Reading a minibinder's interface with a bacterial dehydrogenase

A tryptophan, with a phenylalanine next to it, marks our site on a dehydrogenase from Gammaproteobacteria. Around it, a mostly helical surface mixes acidic side chains with leucines and tyrosines. The binder is a helical protein of 76 residues. However plausible they seem, all structures and binding effects here are computed, not measured.

Target sequence: MSQPMNVTFEQLALVRKILEAMSETEYVADEDHRLFIERFDELTELLKNNNNEDSLYLGQEMISQLFLRYPQITHLIPRELLWFFGGDCLHFMPDAEIDLFQQLEDQQYQAESEGKPFNWLLAKQQLLGVNEQE

Starting binder: MSEEEKLEEYLMRKISRISARNIEKIRKLVFEGTDEELIEFLSKNGIKPENLEMALRILKKRFPKYFEEYKKKYLQ

A model of the two together, with the target as the first chain:
């Protein structure tokens, strides 16, 4: 598991908040949008009860639908959420980003196996700083 | 959770992502290739030498079902 489940639920809640905020703009078709949010809530409940391949598959489908139906908010979706679900979500990630996340996950595993704390955000920023050299 | 269980979970997720990126190549290796070719592939994809045996077992055990799901989604 690449990140703690409470972090994943926080990321799902963030996306859900964004979807709810779009309802208030009233541009989005209310019934189809409401049904999408309902399916999104189904995903969250499935993950709470059964964190397995079936829940990962549903998450992959929901992310794909977010990119297809809601392109205006895709930049707000946490990239870690794409990494968590994997599968088809990797289609939306450049190879360099996939390599970055794999390095982070390998570092996290190593630290945890040694009983050491691991700061995902700090490590990510350090790897991005090295690659971009600003 | 035991150290071996933690390693197995980590490897299962890593292999799942390698599989998603390489499904046709892994299909050929699993169904038509040799264990030696699979081990070389796993090594090139970042599996450390000490983990290659467990990674091979995980891939061979889990990939057939993964490929069945892939076929239902994209090849039907």
């Amino acid at each position: 598991m690449s990140q703690p489940m409470n972090v994943t639920f926080e990321q799902l809640a963030l996306v859900r908040k964004i979807l709810e905020a779009m309802s208030e703009t009233e541009y989005v078709a209310d019934e189809d949008h409401r049904l999408f949010i309902e399916r999104f809530d189904e995903l969250t409940e499935l993950l709470k009860n059964n964190n397995n391949e079936d829940s990962l598959y549903l998450g992959q489908e929901m992310i794909s639908q977010l990119f297809l139906r809601y392109p205006q908010i895709t930049h707000l979706i946490p990239r870690e959420l794409l990494w968590f679900f994997g599968g088809d979500c990797l289609h939306f990630m450049p190879d360099a980003e996939i390599d970055l996340f794999q390095q982070l996950e390998d570092q996290q595993y190593q630290a945890e196996s040694e009983g050491k704390p691991f700061n995902w955000l700090l490590a990510k920023q350090q790897l991005l700083g090295v690659n971009e050299q600003e | 959770m035991s150290e071996e269980e933690k390693l197995e979970e980590y490897l299962m997720r890593k292999i799942s992502r390698i599989s998603a990126r390489n499904i046709e190549k892994i299909r050929k290796l699993v169904f038509e290739g040799t264990d030696e070719e699979l081990i070389e592939f796993l090594s090139k994809n970042g599996i450390k030498p000490e983990n290659l045996e467990m990674a091979l077992r995980i891939l061979k055990k889990r990939f057939p079902k993964y490929f069945e799901e892939y076929k239902k989604k994209y090849l039907q």

At the start, the binder's first helix makes most of the contacts, running from target Y109 past W83 to L90, while its third helix reaches target E53 and D88. Each variant is built from the best design so far, the template, and compared with it. Mutations are always in the binder.

Binder Y10, in the first helix, rests against target E105, D106 and Y109 and hydrogen-bonds to D106. How does Y10R affect the binder?

Prediction: It probably falls far short of the template, and no reliable bound arrangement emerges. Arginine might seem suited to acidic neighbours, but its charge apparently cannot replace the fit of the tyrosine ring.

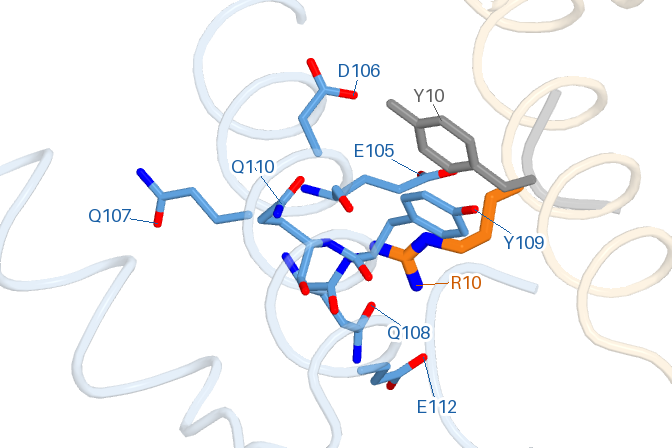
Y10R laid onto the template's pose near target E105, D106 and Y109, with the old side chain gray, the new one orange and target residues blue. These views use one predicted model apiece and draw its polar contacts as dashes; the text counts only contacts that most of the models share.

Binder L7 leans on target Y109, and R62, in the third helix, forms a salt bridge with target E53. Is binding better with L7I+R62E?

Prediction: No, worse. I7 only grazes target Y109, and E62 puts a negative charge beside target E53. Poorer packing or repulsion could each be responsible.

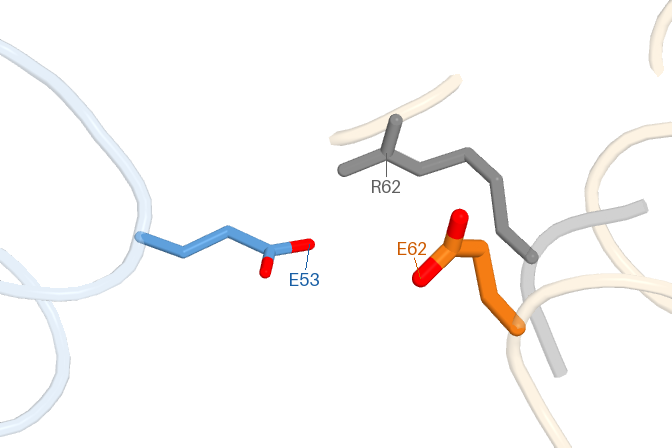
R62E beside target E53.

Does R62V, which removes that same salt bridge to target E53, hurt or help?

Prediction: Neither, and the template stays. Valine makes no lasting contact with the target, so the bridge appears dispensable. Its loss alone probably does not explain the previous result.

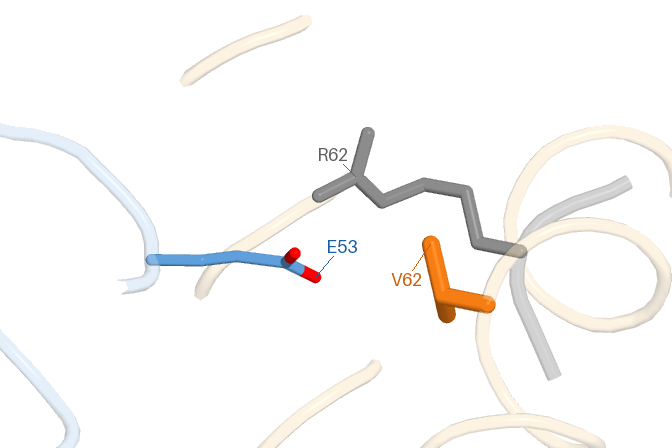
R62V beside target E53.

Binder P49, in the third helix, has no stable target contact, while Y10 lies against target E105, D106 and Y109. Could Y10R+P49E cost the binder some grip?

Prediction: Yes, the grip loosens greatly, and the binder cannot be placed with confidence. Y10R does this alone, and P49E brings no evident rescue.

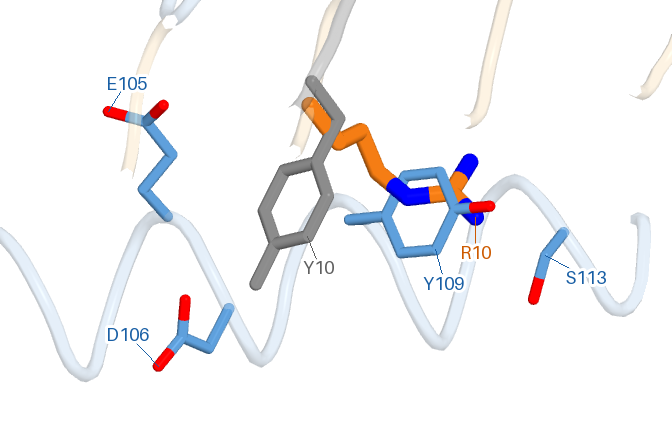
Y10R from Y10R+P49E, laid onto the template's pose near target E105, D106 and Y109.

Y10K puts lysine in place of the same ring and its hydrogen bond to target D106. Which binds more strongly, variant or template?

Prediction: The template, by a wide margin. Again there is no dependable placement. Lysine and arginine fare alike, suggesting that a flexible positive chain is a poor substitute for tyrosine's flat surface here.

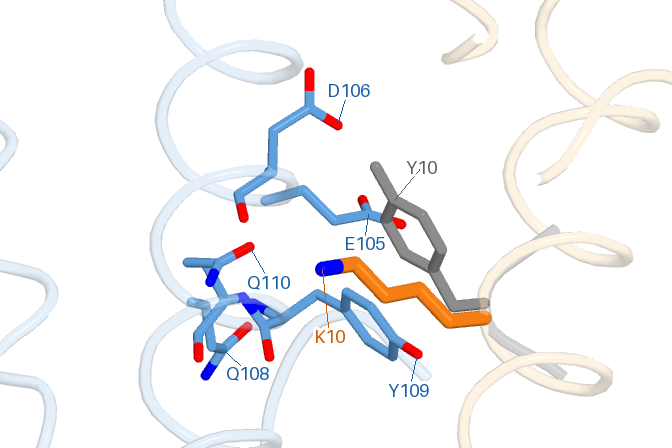
Y10K laid onto the template's pose near target E105, D106 and Y109.

One helical turn along, binder K14 touches target Q102 and pairs with target D106. Could K14M give a tighter hold?

Prediction: No, a far looser one, with no trustworthy model of the complex. Methionine has similar length but no charge, so the salt bridge is probably important in this template.

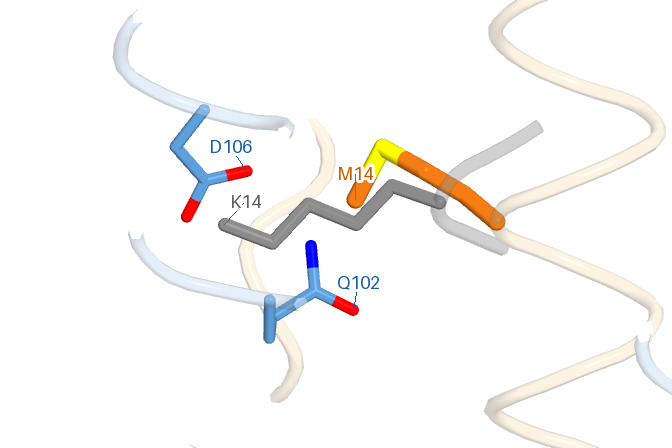
K14M with target Q102 and D106.

Binder R27, in the first helix, has no regular target partner, and K65, in the third, just brushes target E53. How does R27P+K65R compare with the template?

Prediction: It probably outperforms it, and both mutations are carried forward. R65 lies against target E53 and Y57 and forms a salt bridge with E53. Binder E69 gains a hydrogen bond to target Y57, while binder Y74 loses its bond to target D88. Since P27 makes no steady contact, arginine's broad charged end is the likelier cause, though the pair leaves this unproven.

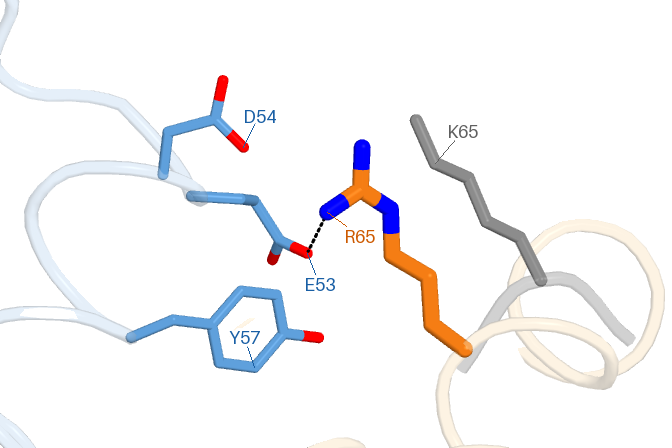
K65R with target E53, D54 and Y57.

Binder R17 hydrogen-bonds to the backbone of target W83, lies against target W83 and L90, and pairs with target E105. Binder R62 still pairs with target E53. Is binding better with R17F+R62M?

Prediction: No, far worse, and the binder finds no convincing position. Phenylalanine can supply neither R17's hydrogen bond nor its salt bridge. Because position 62 tolerates valine, suspicion falls on R17F, although it is not tested alone.

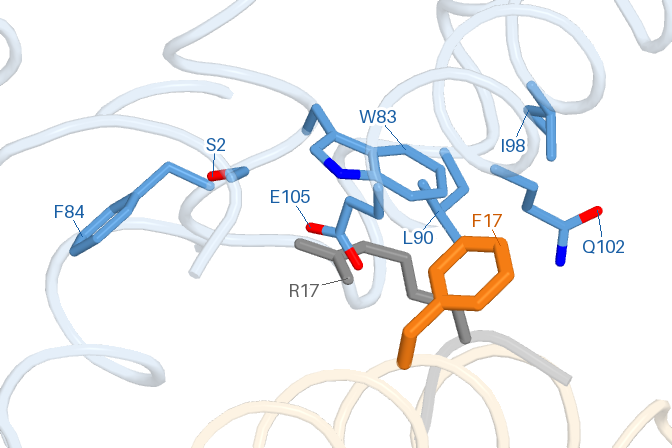
R17F among target W83, F84, L90 and E105.

Binder L7 offers a nonpolar surface to target Y109. Does L7N hurt or help?

Prediction: It hurts badly. N7 still touches target Y109 and even hydrogen-bonds to it, but binder Y10 loses its packing against target D106, and binder E69 its bond to target Y57. The smaller, polar residue may disturb how the whole binder sits.

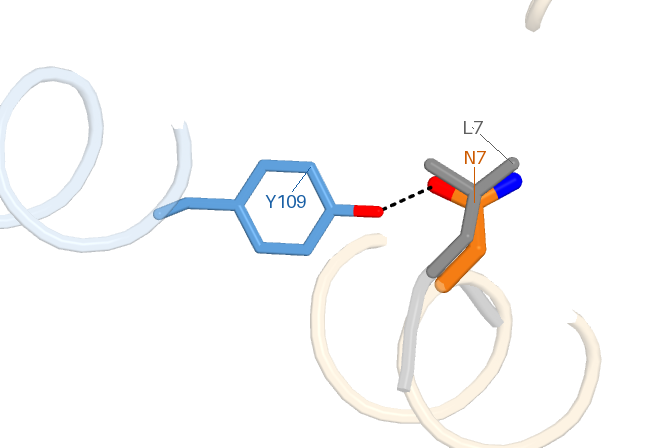
L7N beside target Y109.

In the third helix, binder E69 rests on target Y57 and hydrogen-bonds to it. Could E69V weaken the grip?

Prediction: Yes, severely. Valine keeps no stable contact with the target. Its short side chain cannot accept a hydrogen bond, so glutamate's reach and polarity probably both matter in this pose.

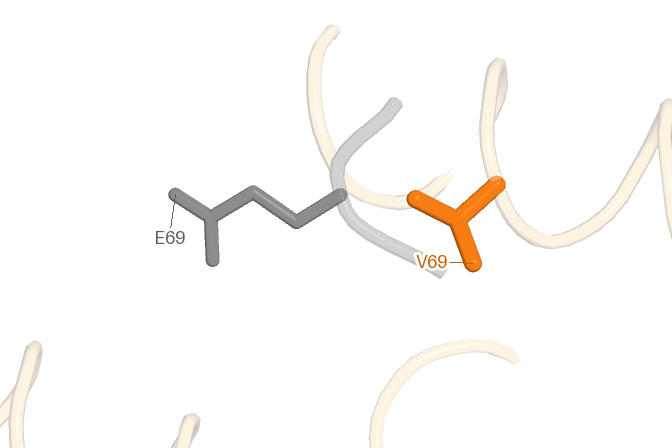
E69V, with the old binder laid onto the new pose and no target residue close enough to draw.

Binder E9, in the first helix, scarcely reaches target M1. Which binds more strongly, E9F or the template?

Prediction: The variant appears stronger and becomes the template. F9 nestles against target L47, N52 and F84, probably covering a largely nonpolar patch that suits glutamate poorly. The pose shifts, and binder M1, M12 and R13 now meet target N50, E53 and L56, respectively. In exchange, binder L7 leaves target Y109, and binder Y10 leaves target D106.

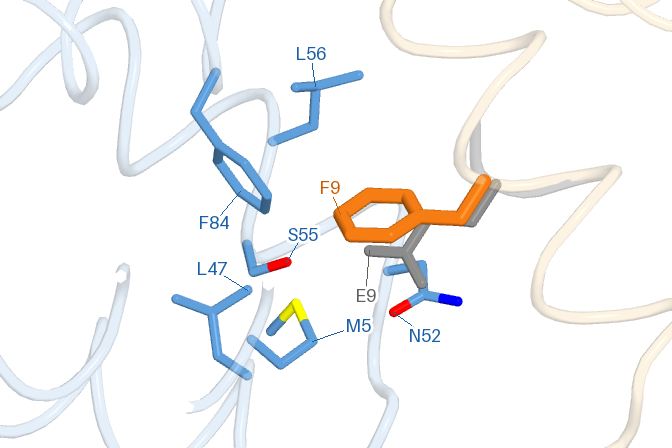
E9F near target L47, N52 and F84, with the old binder laid onto the new pose.

In this template, binder E50 in the third helix hydrogen-bonds to target Y109. Could E50L tighten the hold?

Prediction: No, the hold loosens. Leucine finds no lasting partner, and neighbouring binder N51 also loses its hydrogen bond to target Y109. Gains elsewhere, including a salt bridge from binder K14 to target D106, do not compensate. This side of the target tyrosine seems to favor polar partners.

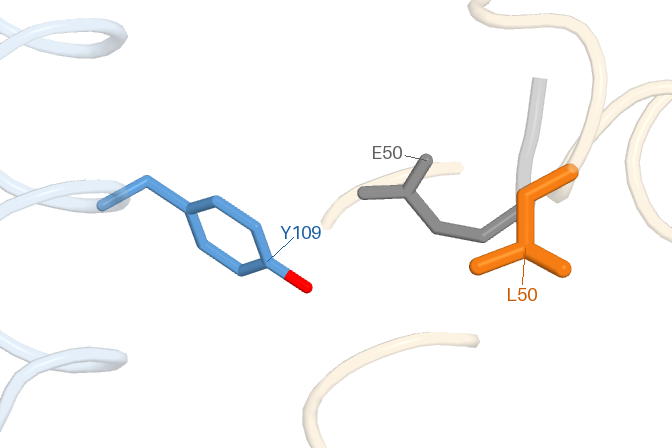
E50L beside target Y109.

Binder R62 no longer has a steady target contact in the shifted pose. How does R62H affect the binder?

Prediction: It probably outperforms the template, and is kept. H62 fits against target E53 and Y57 and hydrogen-bonds to Y57, suggesting that a compact polar ring suits this spot. Binder S16 switches its hydrogen bond from the backbone of target G87 to target Q60. The gain comes despite binder E69 now lying near the like charge of target D88.

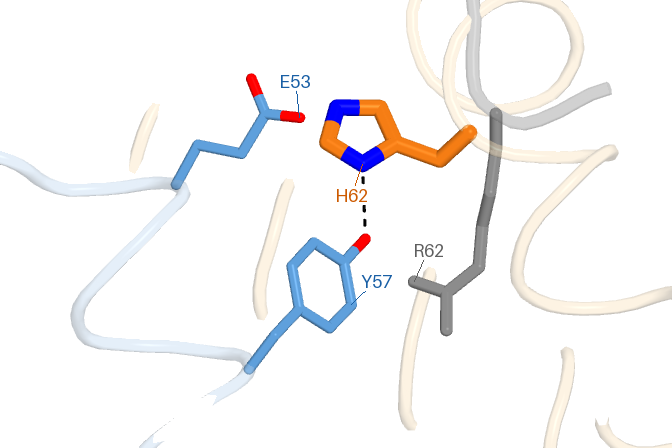
R62H with target E53 and Y57.

Farther along the third helix, binder K73 also lacks a persistent partner now. Is binding better with K73R?

Prediction: No, about the same, so the template keeps lysine. R73 forms a salt bridge with target D88, and binder Y10 gains a hydrogen bond to target E105. Perhaps these bonds only repay the cost of taking polar groups away from water.

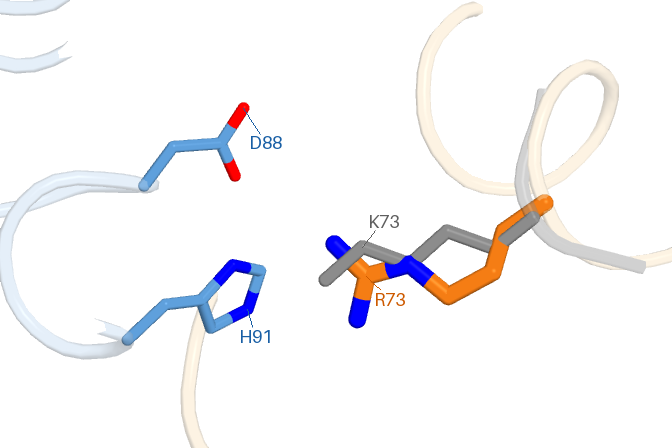
K73R with target D88 and H91.

Binder I26, in the first helix, makes no stable target contact, while N51 hydrogen-bonds to target Y109. Does I26S+N51D hurt or help?

Prediction: It hurts. S26 has no target partner either, and D51 keeps the bond to target Y109, but binder E50 loses its own. New salt bridges from binder R21 and K73 to target D99 and D88 are not enough. This variant alone cannot tell us which mutation is responsible.

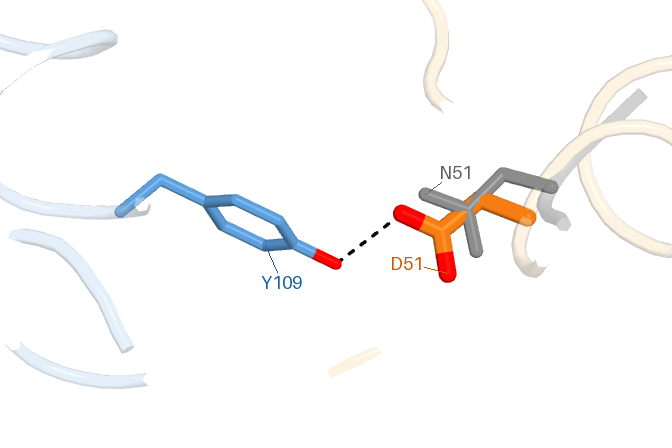
N51D beside target Y109.

Could I26S by itself, at a position with no regular target contact, cost the binder some grip?

Prediction: Yes, a great deal. Serine likewise stays out of contact, yet binder F9 loses target L47, M12 loses target L56, and S16 loses target Q60, while other contacts form. Direct contacts at position 26 cannot explain this; isoleucine may support the binder's own fold. The milder loss in the previous variant hints that N51D partly offsets the damage.

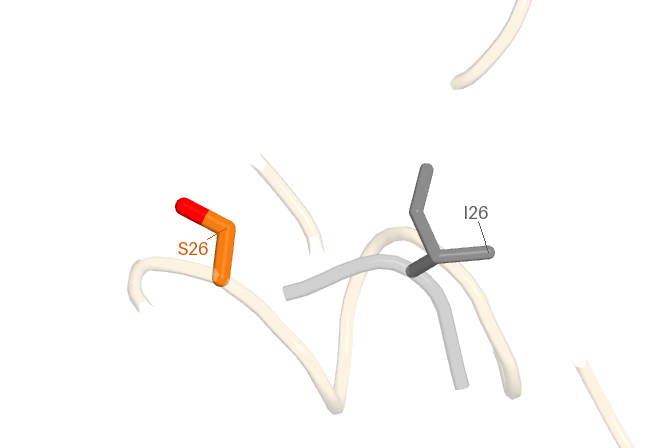
I26S, with the old binder laid onto the new pose and no target residue near enough to show.

Binder R17 still engages target W83, L90 and E105, and R65 lies on target Y57. R17K+R65K preserves both charges. Which binds more strongly, variant or template?

Prediction: The template. K17 retains arginine's contacts and adds target G86, whereas K65 leaves target Y57 and only skims target Q60. That points toward position 65, where arginine's flat end may suit the ring, but a cost at position 17 cannot be excluded.

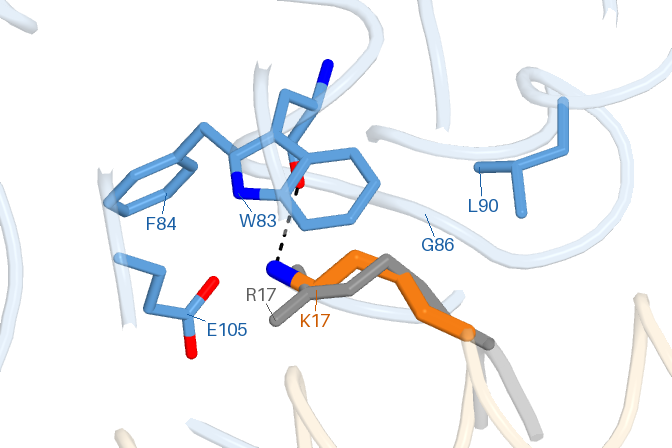
R17K among target W83, G86, L90 and E105.

Binder F9 sits against target L47, N52 and F84. Could F9E give a tighter hold now that H62 is present?

Prediction: No, a much looser one. E9 hardly touches target M1, and the pose shifts. Earlier contacts return, including binder L7 with target Y109 and binder Y10 with target D106, but apparently cannot replace the phenylalanine's packing.

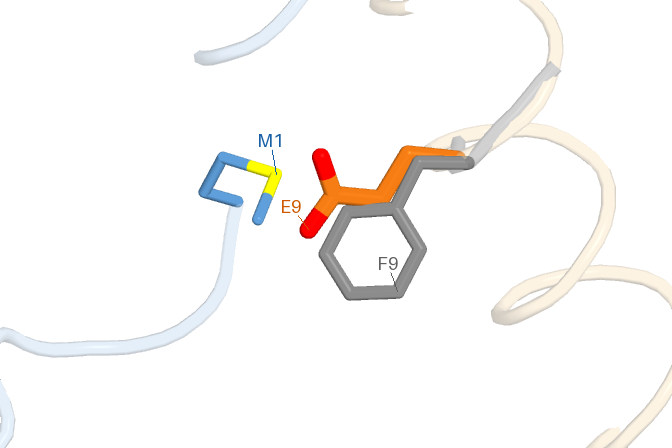
F9E near target M1, with the old binder laid onto the new pose.

The best design overall carries E9F+R27P+R62H+K65R. It is predicted to bind far better than the starting design, and its interface is modelled with confidence.

Final binder: MSEEEKLEFYLMRKISRISARNIEKIPKLVFEGTDEELIEFLSKNGIKPENLEMALRILKKHFPRYFEEYKKKYLQ

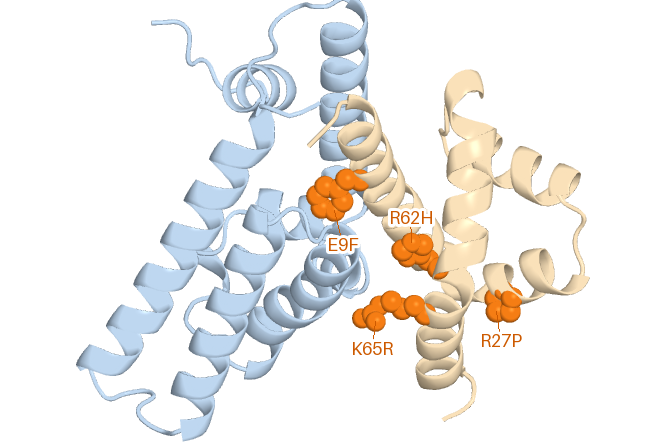
The whole final complex, with the target pale blue, the binder pale orange and the side chains of E9F, R27P, R62H and K65R as orange spheres.

What, then, does this target want? On the binder's first helix, the predictions favor phenylalanine at position 9 against target L47, N52 and F84, and tyrosine at 10 against target M1, E105 and Y109. They favor a long positive side chain at 17, able to reach both the backbone of target W83 and the charge of target E105. Binder M12, R13, S16, A20 and R21 extend this face, though none is tested by mutation.

On the third helix, the predictions favor partners for the target's tyrosines: histidine at 62 and probably arginine at 65 for Y57, and hydrogen-bonding side chains at 50 and 51 for Y109. They also favor keeping binder I26, presumably for the fold, along with L7, K14 and E69, although these last are tested only before the pose shifts.

The changes to avoid, by these predictions, are a positive charge at binder position 10, glutamate at 9, small polar residues at 7 or 26, and nonpolar replacements at 14, 50, 69 and probably 17. Acidic as the site is, an extra salt bridge does not guarantee a gain. The computed gains that can be traced to a single mutation come from fitting a ring against the target's aromatic side chains and their neighbours.